The target is a type II toxin-antitoxin system death-on-curing family toxin from the Bacteroidota/Chlorobiota group.

Target sequence: MSRRRREPTWLTVTQAMVLHAETLGLFGGKSGLRDKGLLESAIARPQQIFGYEEDVSLFDLAAGYCYGLCRNHPFVDGNKRTGVLLIRAFLFMNGFSFVPVEAETVTMIEMVASDEITEASLSEWIEQSSKKRGSKKR

Starting nanobody, numbered sequentially along the chain: QVQLQESGGGLVQPGGSLRLSCAASGSISSLTKVGWYRQAPGKQREPVAISKLSGGLEYAEPVKGRFTISRDNAQNKVYLQMNSLKPEDTAVYYCWLLDLSSSSESWGQGTQVTVSS

Structure prediction before any mutation:
């Protein structure tokens, strides 16, 4: 009776906070969480997409993390960079390396923040920028 | 928990060099943040060099240009090359690791570096 195929490994709010701290640096960064509820909503979004839609890819879910974080803007600063790190971490935990061209990344994330790109187009770019790691998964 | 073990400390004259090594018991990956901290007598532990998840390197101002952090993910090792050492660099140096996958932090036991004539 299960309709679910393979459930990915999900990011947690704690992991998102660690990734956000990465954007600030240890020596001089200052920024805080502006709205915890917006962060929780952004991190929950890919699990909701997975639950409601049967044919979503890992790249769709990675786009969900990045799009949700950039649009919800839960941190004072570092939301765009955190969005990119969410993509990388999610895909790595699910067997893929995210290896985009740096200049493309800047362009894509600015377009996400300004609502100039769809989530589906972001997903396609993520897939094109990703490589599978190893031959078998557990 | 990843376990960390430092080596390479010792006594060195001012202007000399040392290379610290840190062996990790678990995998070091692109989701592993690594670094070196130090603690001088009577002072608080402070960051020295950090290899960020994003690939960037950060250094404390007093060591910038003299110290170089590097990592070898294939061998699960982290290094700190310390050149042009000064008496002010005398401290216990700690390897540090943050594994995003487990959200856990690990510290080595520390290795003594003494810069003295």
């Amino acid at each position: 009776m299960s309709r679910r195929r393979r459930e990915p490994t999900w990011l947690t709010v704690t992991q998102a906070m660690v990734l956000h701290a990465e954007t600030l640096g240890l020596f001089g960064g200052k920024s805080g969480l502006r709205d915890k509820g917006l962060l929780e909503s952004a991190i929950a979004r890919p699990q909701q997409i997975f639950g409601y839609e049967e044919d979503v890819s890992l790249f769709d879910l990675a786009a969900g993390y990045c799009y949700g974080l950039c649009r919800n803007h839960p941190f004072v600063d570092g939301n765009k960079r955190t969005g990119v790190l969410l993509i990388r971490a999610f895909l790595f935990m699910n067997g893929f390396s995210f290896v985009p061209v740096e200049a493309e990344t800047v362009t894509m994330i600015e377009m996400v923040a300004s609502d100039e790109i769809t989530e589906a187009s972001l997903s396609e770019w993520i897939e094109q920028s990703s490589k599978k790691r190893g031959s078998k998964k557990r | 928990q990843v376990q960390l073990q430092e080596s390479g400390g010792g006594l060195v004259q001012p202007g000399g060099s040392l290379r610290l090594s840190c062996a990790a018991s678990g995998s070091i990956s692109s989701l592993t943040k690594v670094g070196w901290y130090r603690q001088a007598p009577g002072k608080q532990r402070e960051p020295v060099a950090i290899s960020k998840l994003s690939g960037g390197l950060e250094y404390a101002e007093p060591v910038k240009g003299r110290f170089t952090i590097s990592r070898d993910n294939a061998q699960n090792k982290v290094y700190l090359q310390m050149n042009s050492l000064k008496p002010e660099d005398t401290a216990v140096y700690y390897c540090w690791l943050l594994d995003l996958s487990s959200s856990s932090e690990s510290w080595g036991q520390g290795t003594q570096v003494t810069v003295s004539s």

All structures and binding outcomes here are computed predictions, and none has been checked by experiment.

## Variant 1: L53A + S103D

The predicted interface for L53A + S103D is far worse than that of the baseline, the starting nanobody. Binder L53 in CDR2 rests against target E22, and its backbone hydrogen-bonds to target E22 and R88, while CDR3's S103 only grazes the toxin. Alanine may give up useful packing, but the variant has no reliable docked structure to check this against.

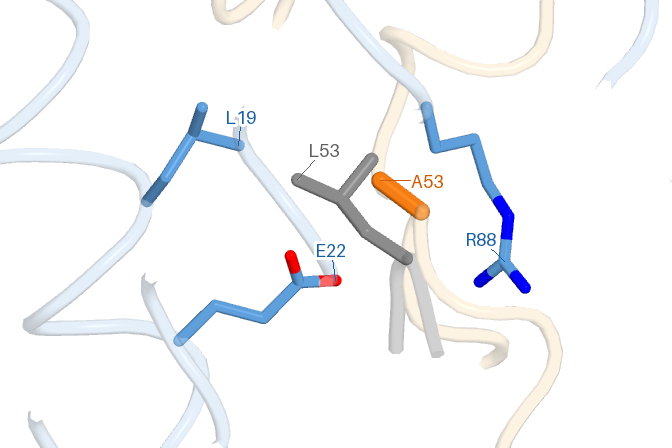
L53A near target L19, E22 and R88, with the old side chain gray, the new one orange and target residues blue. These views use one predicted model apiece and draw its polar contacts as dashes; the discussion ignores those that don't recur across predictions.

## Variant 2: E58K + L100P + S103G

For binding, E58K + L100P + S103G is predicted to be very harmful. Binder E58 lies against target loop residues G25 and F27 and hydrogen-bonds to the L26 backbone between them. Binder L100 covers target Q15, V18 and L19. Reversing a charge and constraining CDR3 with proline could disturb both patches, though no trustworthy pose emerges.

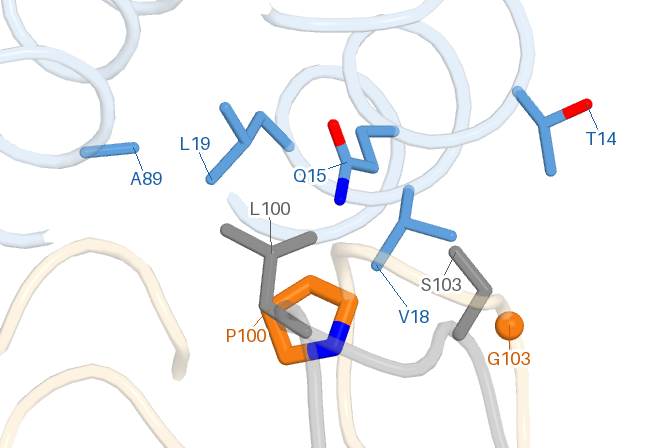
L100P and S103G overlaid on the baseline pose, near target Q15, V18 and L19.

## Variant 3: S29T + S30D + L100A

There is reason to expect that S29T + S30D + L100A weakens binding. In the baseline's CDR1, S29 touches target F92 and S30 makes a backbone hydrogen bond to target R88. The new contacts are uncertain, but shortening binder L100 plausibly leaves the hydrophobic target residues V18 and L19 less covered.

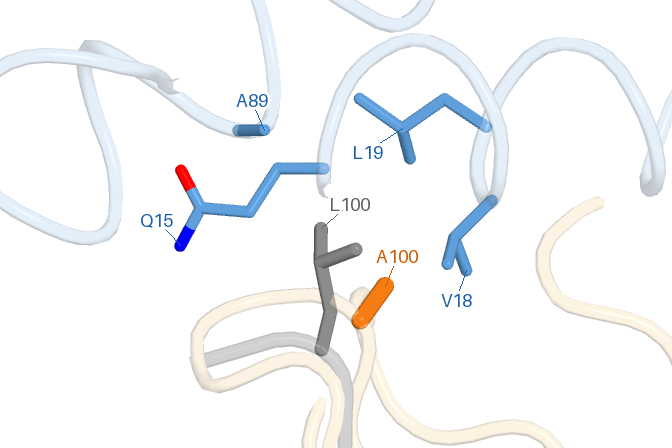
L100A beside target Q15, V18, L19 and A89.

## Variant 4: L31W + S101K

With L31W + S101K, the modelled interface is much poorer than the baseline's. Binder L31 sits against target A89 and F92, and binder S101 makes a backbone hydrogen bond to target Q15. Tryptophan may fit poorly against that helix, but without a dependable pose its effect cannot be told from that of the added lysine.

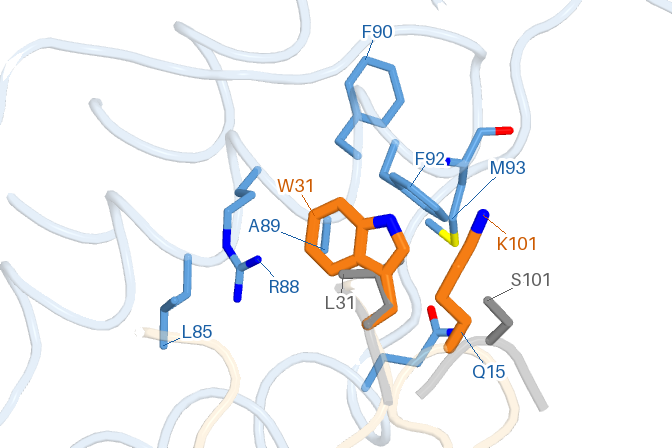
L31W and S101K overlaid on the baseline pose, near target Q15, A89 and F92.

## Variant 5: L31S + L53G + S54E

L31S + L53G + S54E is computed to be very damaging to binding, and the nanobody finds no convincing placement. Two leucines that pack against the toxin are removed. Binder S54, which hydrogen-bonds to target E22, also becomes an acid that might repel its former partner.

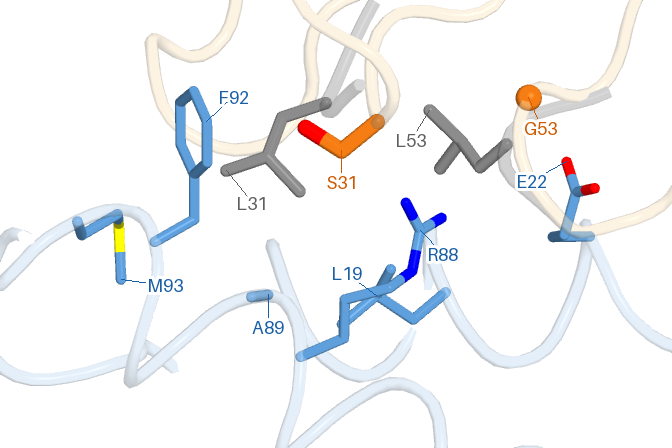
L53G and L31S overlaid on the baseline pose, near target E22, A89 and F92.

## Variant 6: S30R + L31I + I50M

Expect S30R + L31I + I50M to make binding much weaker. Arginine at binder position 30 would bring positive charge close to target R88. The other substitutions stay hydrophobic but reshape the side chains meeting target A89 and F92 (position 31) and target L26 and F27 (position 50). The pose is unresolved, so repulsion and poor fit are both only possibilities.

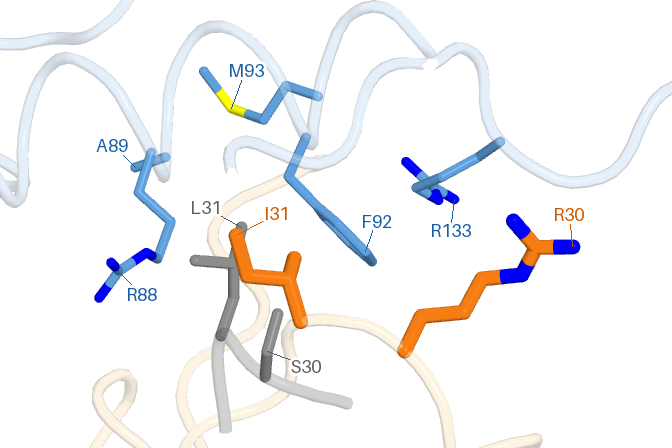
L31I and S30R beside target R88, A89, F92 and R133.

## Variant 7: K33F + L53D + S103Q

The computed interface for K33F + L53D + S103Q falls far below the baseline's. Binder K33 forms a salt bridge with target E22, which phenylalanine cannot do, and aspartate replaces the leucine lying against that same glutamate. A more acidic surface facing E22 is a plausible problem, although no reliable complex confirms it.

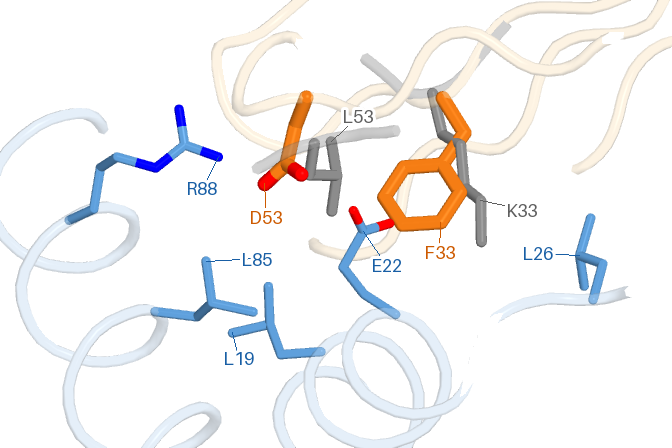
L53D and K33F overlaid on the baseline pose, near target L19, E22 and L26.

## Variant 8: S29G + I50L + S54D

S29G + I50L + S54D is predicted to harm binding badly. Glycine removes the small side chain touching target F92, leucine alters the branching against target L26 and F27, and aspartate puts a carboxylate where serine bonded to target E22. Charge repulsion may again contribute, but the docking is too uncertain to say.

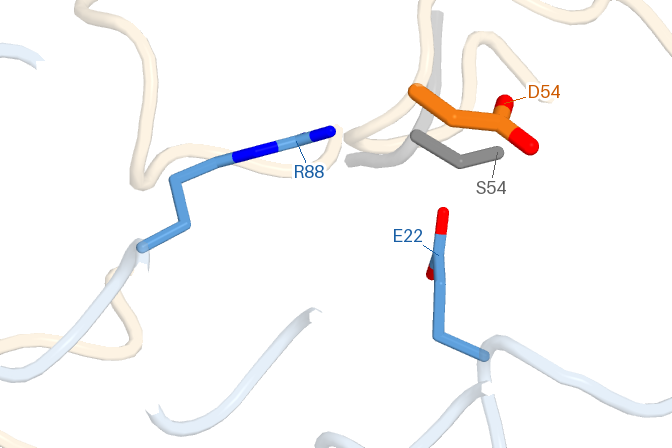
S54D beside target E22 and R88.

## Variant 9: L31F + S54Q

There are grounds to expect much weaker binding from L31F + S54Q. Both side chains grow, one facing target A89 and F92 and the other near target E22. Phenylalanine is still hydrophobic and glutamine can still hydrogen-bond, so with no credible pose the loss goes unexplained.

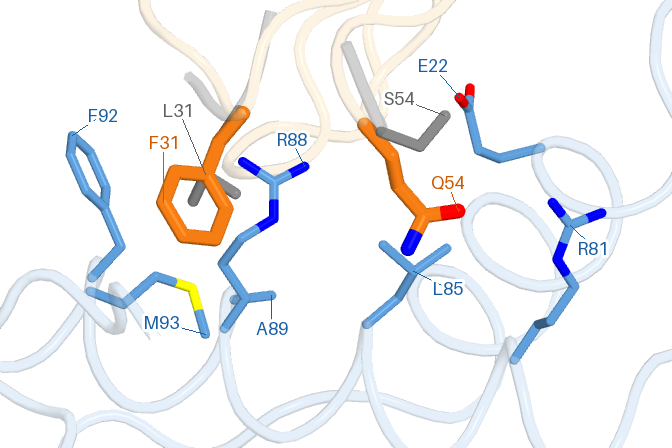
S54Q and L31F overlaid on the baseline pose, near target E22, R88 and F92.

## Variant 10: L31G + L53M + S54G

For L31G + L53M + S54G, the predicted interface is far worse than the baseline's. The glycines strip away side chains that met target A89, F92 and E22, and methionine puts a more flexible chain at binder position 53. Lost packing and looser loops are reasonable suspects, though the new geometry is unknown.

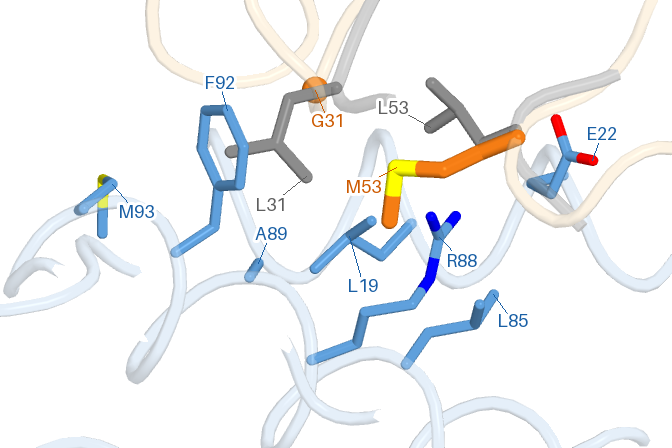
L53M and L31G overlaid on the baseline pose, near target E22, A89 and F92.

## Variant 11: S30E + L53F + Y59F

For binding, S30E + L53F + Y59F is predicted to be highly beneficial. Where serine offered a backbone hydrogen bond, binder E30 forms a salt bridge with target R88 and leans on target F92. Binder F53 keeps leucine's contacts with target E22, drops the backbone bond to R88, and extends over target V18 and L19. Binder position 59 stays at the fringe.

Charge pairing and broader hydrophobic cover probably outweigh the loss of binder K33's salt bridge to target E22, though no substitution is tested alone. All three carry forward into the new baseline.

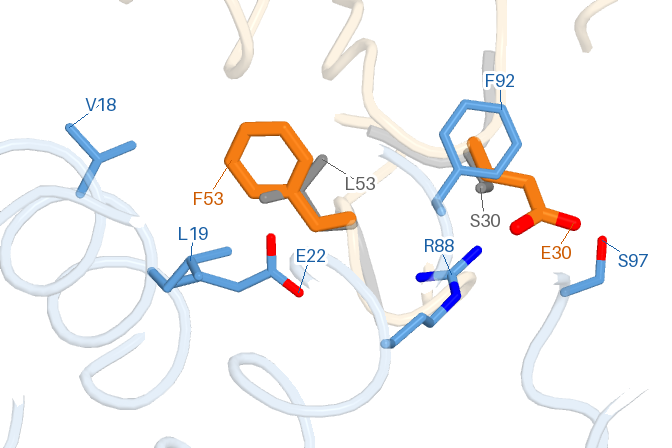
L53F and S30E beside target V18, L19, E22, R88 and F92.

## Variant 12: E30Y + L31W + S101Y

There is reason to expect that E30Y + L31W + S101Y makes binding far weaker than the new baseline's. Tyrosine cannot keep binder E30's salt bridge to target R88, and three large aromatics must fit near target F92 and Q15. Crowding is possible, but the model settles on no clear arrangement.

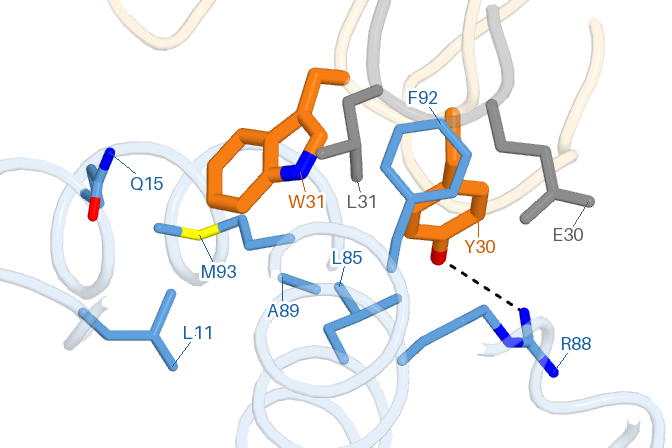
L31W and E30Y beside target R88, A89, F92 and M93.

## Variant 13: S29D + L31F + F53V

The modelled interface for S29D + L31F + F53V is much worse than the baseline's. Binder D29 still touches target F92, and binder F31 adds target R88 to leucine's contacts. Valine at 53 holds target E22 and regains the backbone bond to R88, but no longer reaches target V18 and L19. That lost cover may matter most, and the return of binder K33's salt bridge does not rescue the variant.

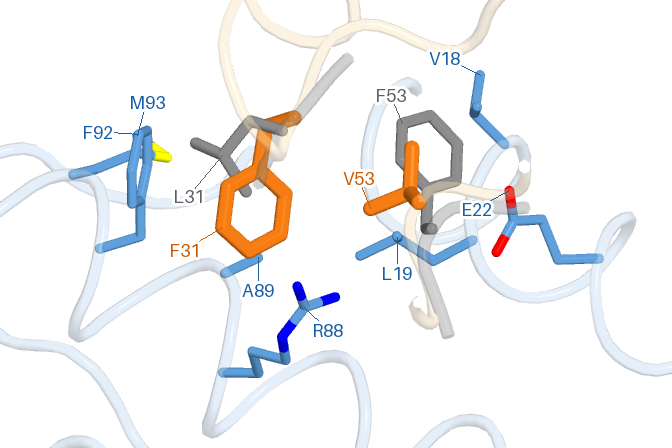
F53V and L31F beside target V18, L19, E22, R88 and F92.

## Variant 14: L31M + K52Y

L31M + K52Y is computed to be very harmful to binding. Methionine keeps the contacts with target A89 and F92, while tyrosine touches target L26 as well as lysine's partner, E22. Elsewhere, binder P47 loses target F27, binder I50 loses target L26, and binder F53 trades target V18 for L85. This suggests that the substitutions shift the wider interface unfavorably.

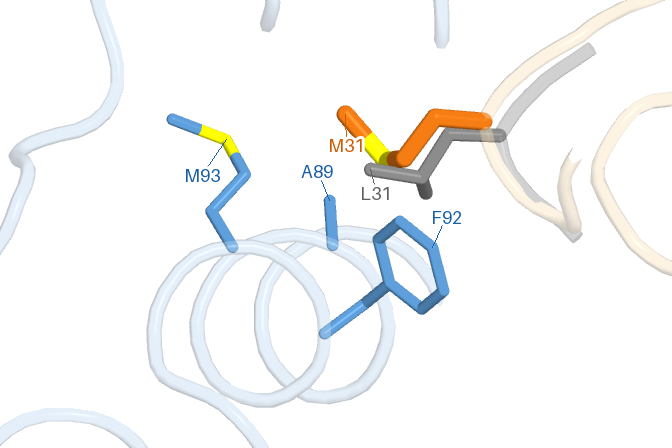
L31M beside target A89, F92 and M93.

## Variant 15: S54W + L100F

Expect S54W + L100F to make binding stronger. Binder W54 gives up serine's hydrogen bonds to target E22 and instead packs against target L19, L85, R88 and A89. Binder F100 loses a backbone bond to target Q15 but still covers Q15, V18 and L19, and adds target L11, A89 and M93.

Both rings span two helical stretches of the toxin, so burying more hydrophobic surface is the likely benefit. Binder K33 also regains its salt bridge to target E22, while binder S29 and L31 let go of target F92 and A89, respectively. This variant becomes the baseline.

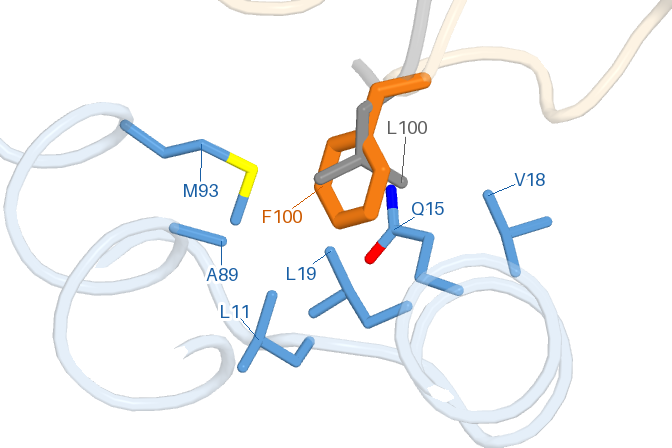
L100F beside target L11, Q15, V18, L19, A89 and M93.

## Variant 16: L31Y + K52E

With L31Y + K52E, the predicted interface is far poorer than the baseline's. Tyrosine keeps target F92 and adds M93, but binder position 52 now holds a negative charge close to target E22, where lysine had packed. Repulsion could explain why binder F53 slips off target V18 and binder E58 loses target G25 and L26. A new salt bridge from binder E30 to target R133 does not compensate.

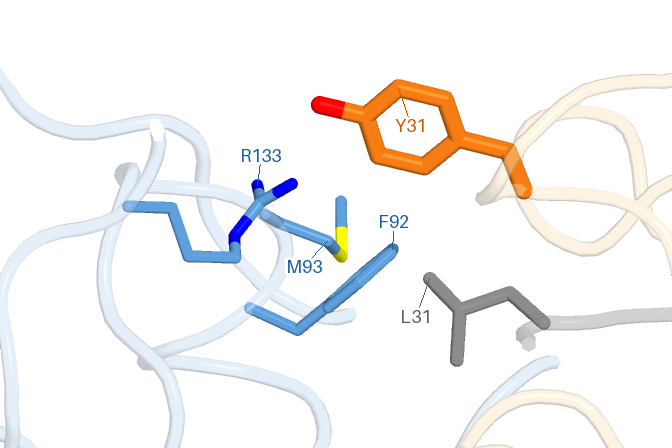
L31Y beside target F92, M93 and R133.

## Variant 17: W54G + F100I + S103G

For binding, W54G + F100I + S103G is predicted to be very costly. Glycine at 54 only brushes target R88, and isoleucine at 100 retreats to target Q15, V18 and L19. Binder K33 also loses target E22, while position 103 had little contact to give up. The result fits the idea that the two rings supply important packing, without separating their contributions.

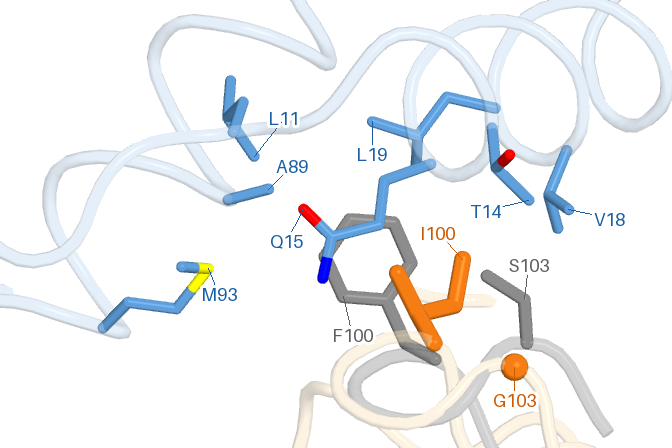
F100I and S103G beside target L11, Q15, V18, L19 and M93.

## Variant 18: F53Y + F59Y

There is reason to expect that F53Y + F59Y makes binding much weaker. Each substitution adds just a hydroxyl, yet binder Y53 loses target V18 and the backbone bond to target E22, and binder K52 also leaves E22. Binder Y59 loses only a glancing touch on target F27. The likelier cause is therefore a polar group at 53 that suits the hydrophobic patch poorly.

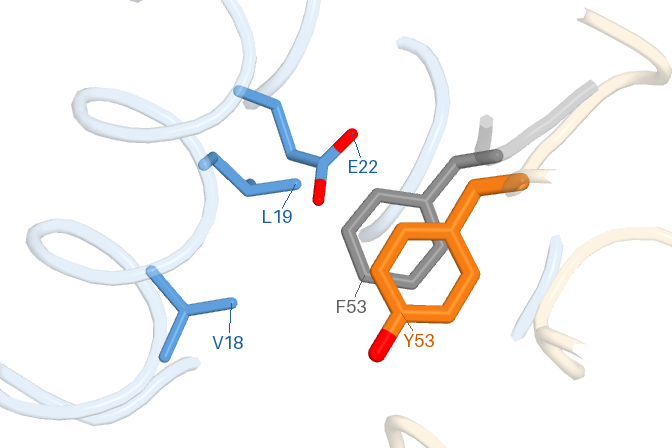
F53Y beside target V18, L19 and E22.

## What the predictions favor

The best design is variant 15, which carries S30E + L53F + S54W + Y59F + L100F. Its interface is modelled with confidence and is predicted to be far better than the starting one.

Final sequence: QVQLQESGGGLVQPGGSLRLSCAASGSISELTKVGWYRQAPGKQREPVAISKFWGGLEFAEPVKGRFTISRDNAQNKVYLQMNSLKPEDTAVYYCWLLDFSSSSESWGQGTQVTVSS

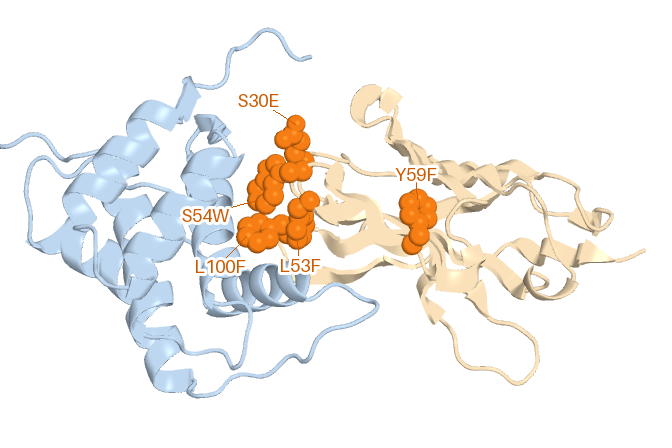
The final complex, with the target pale blue, the binder pale orange and side chains changed from the start as orange spheres.

The predictions favor large aromatic side chains on the toxin's hydrophobic helical surface. Binder F53 covers target V18 and E22, binder W54 links target L19 to L85, R88 and A89, and binder F100 reaches from target L11 and Q15 across to M93. These gains came in combinations, so individual credit remains an inference.

Around that core, the favored binder keeps lysines at 33 and 52 beside target E22. Its P47, I50, E58 and A60 hold the target's G25 to F27 loop, and its S101 makes a backbone bond to target Q15. Binder E30 and L31 rest on target F92, although the E30 salt bridge to target R88 is not among the final contacts. Leucine is the safest choice at 31, since every variant replacing it fares worse, always alongside other substitutions.

The predictions argue against acids at binder positions 52 to 54, near target E22, against smaller side chains at 53, 54 or 100, and probably against a hydroxyl on the ring at 53. Giving up a hydrogen bond appears acceptable here when broader hydrophobic packing takes its place.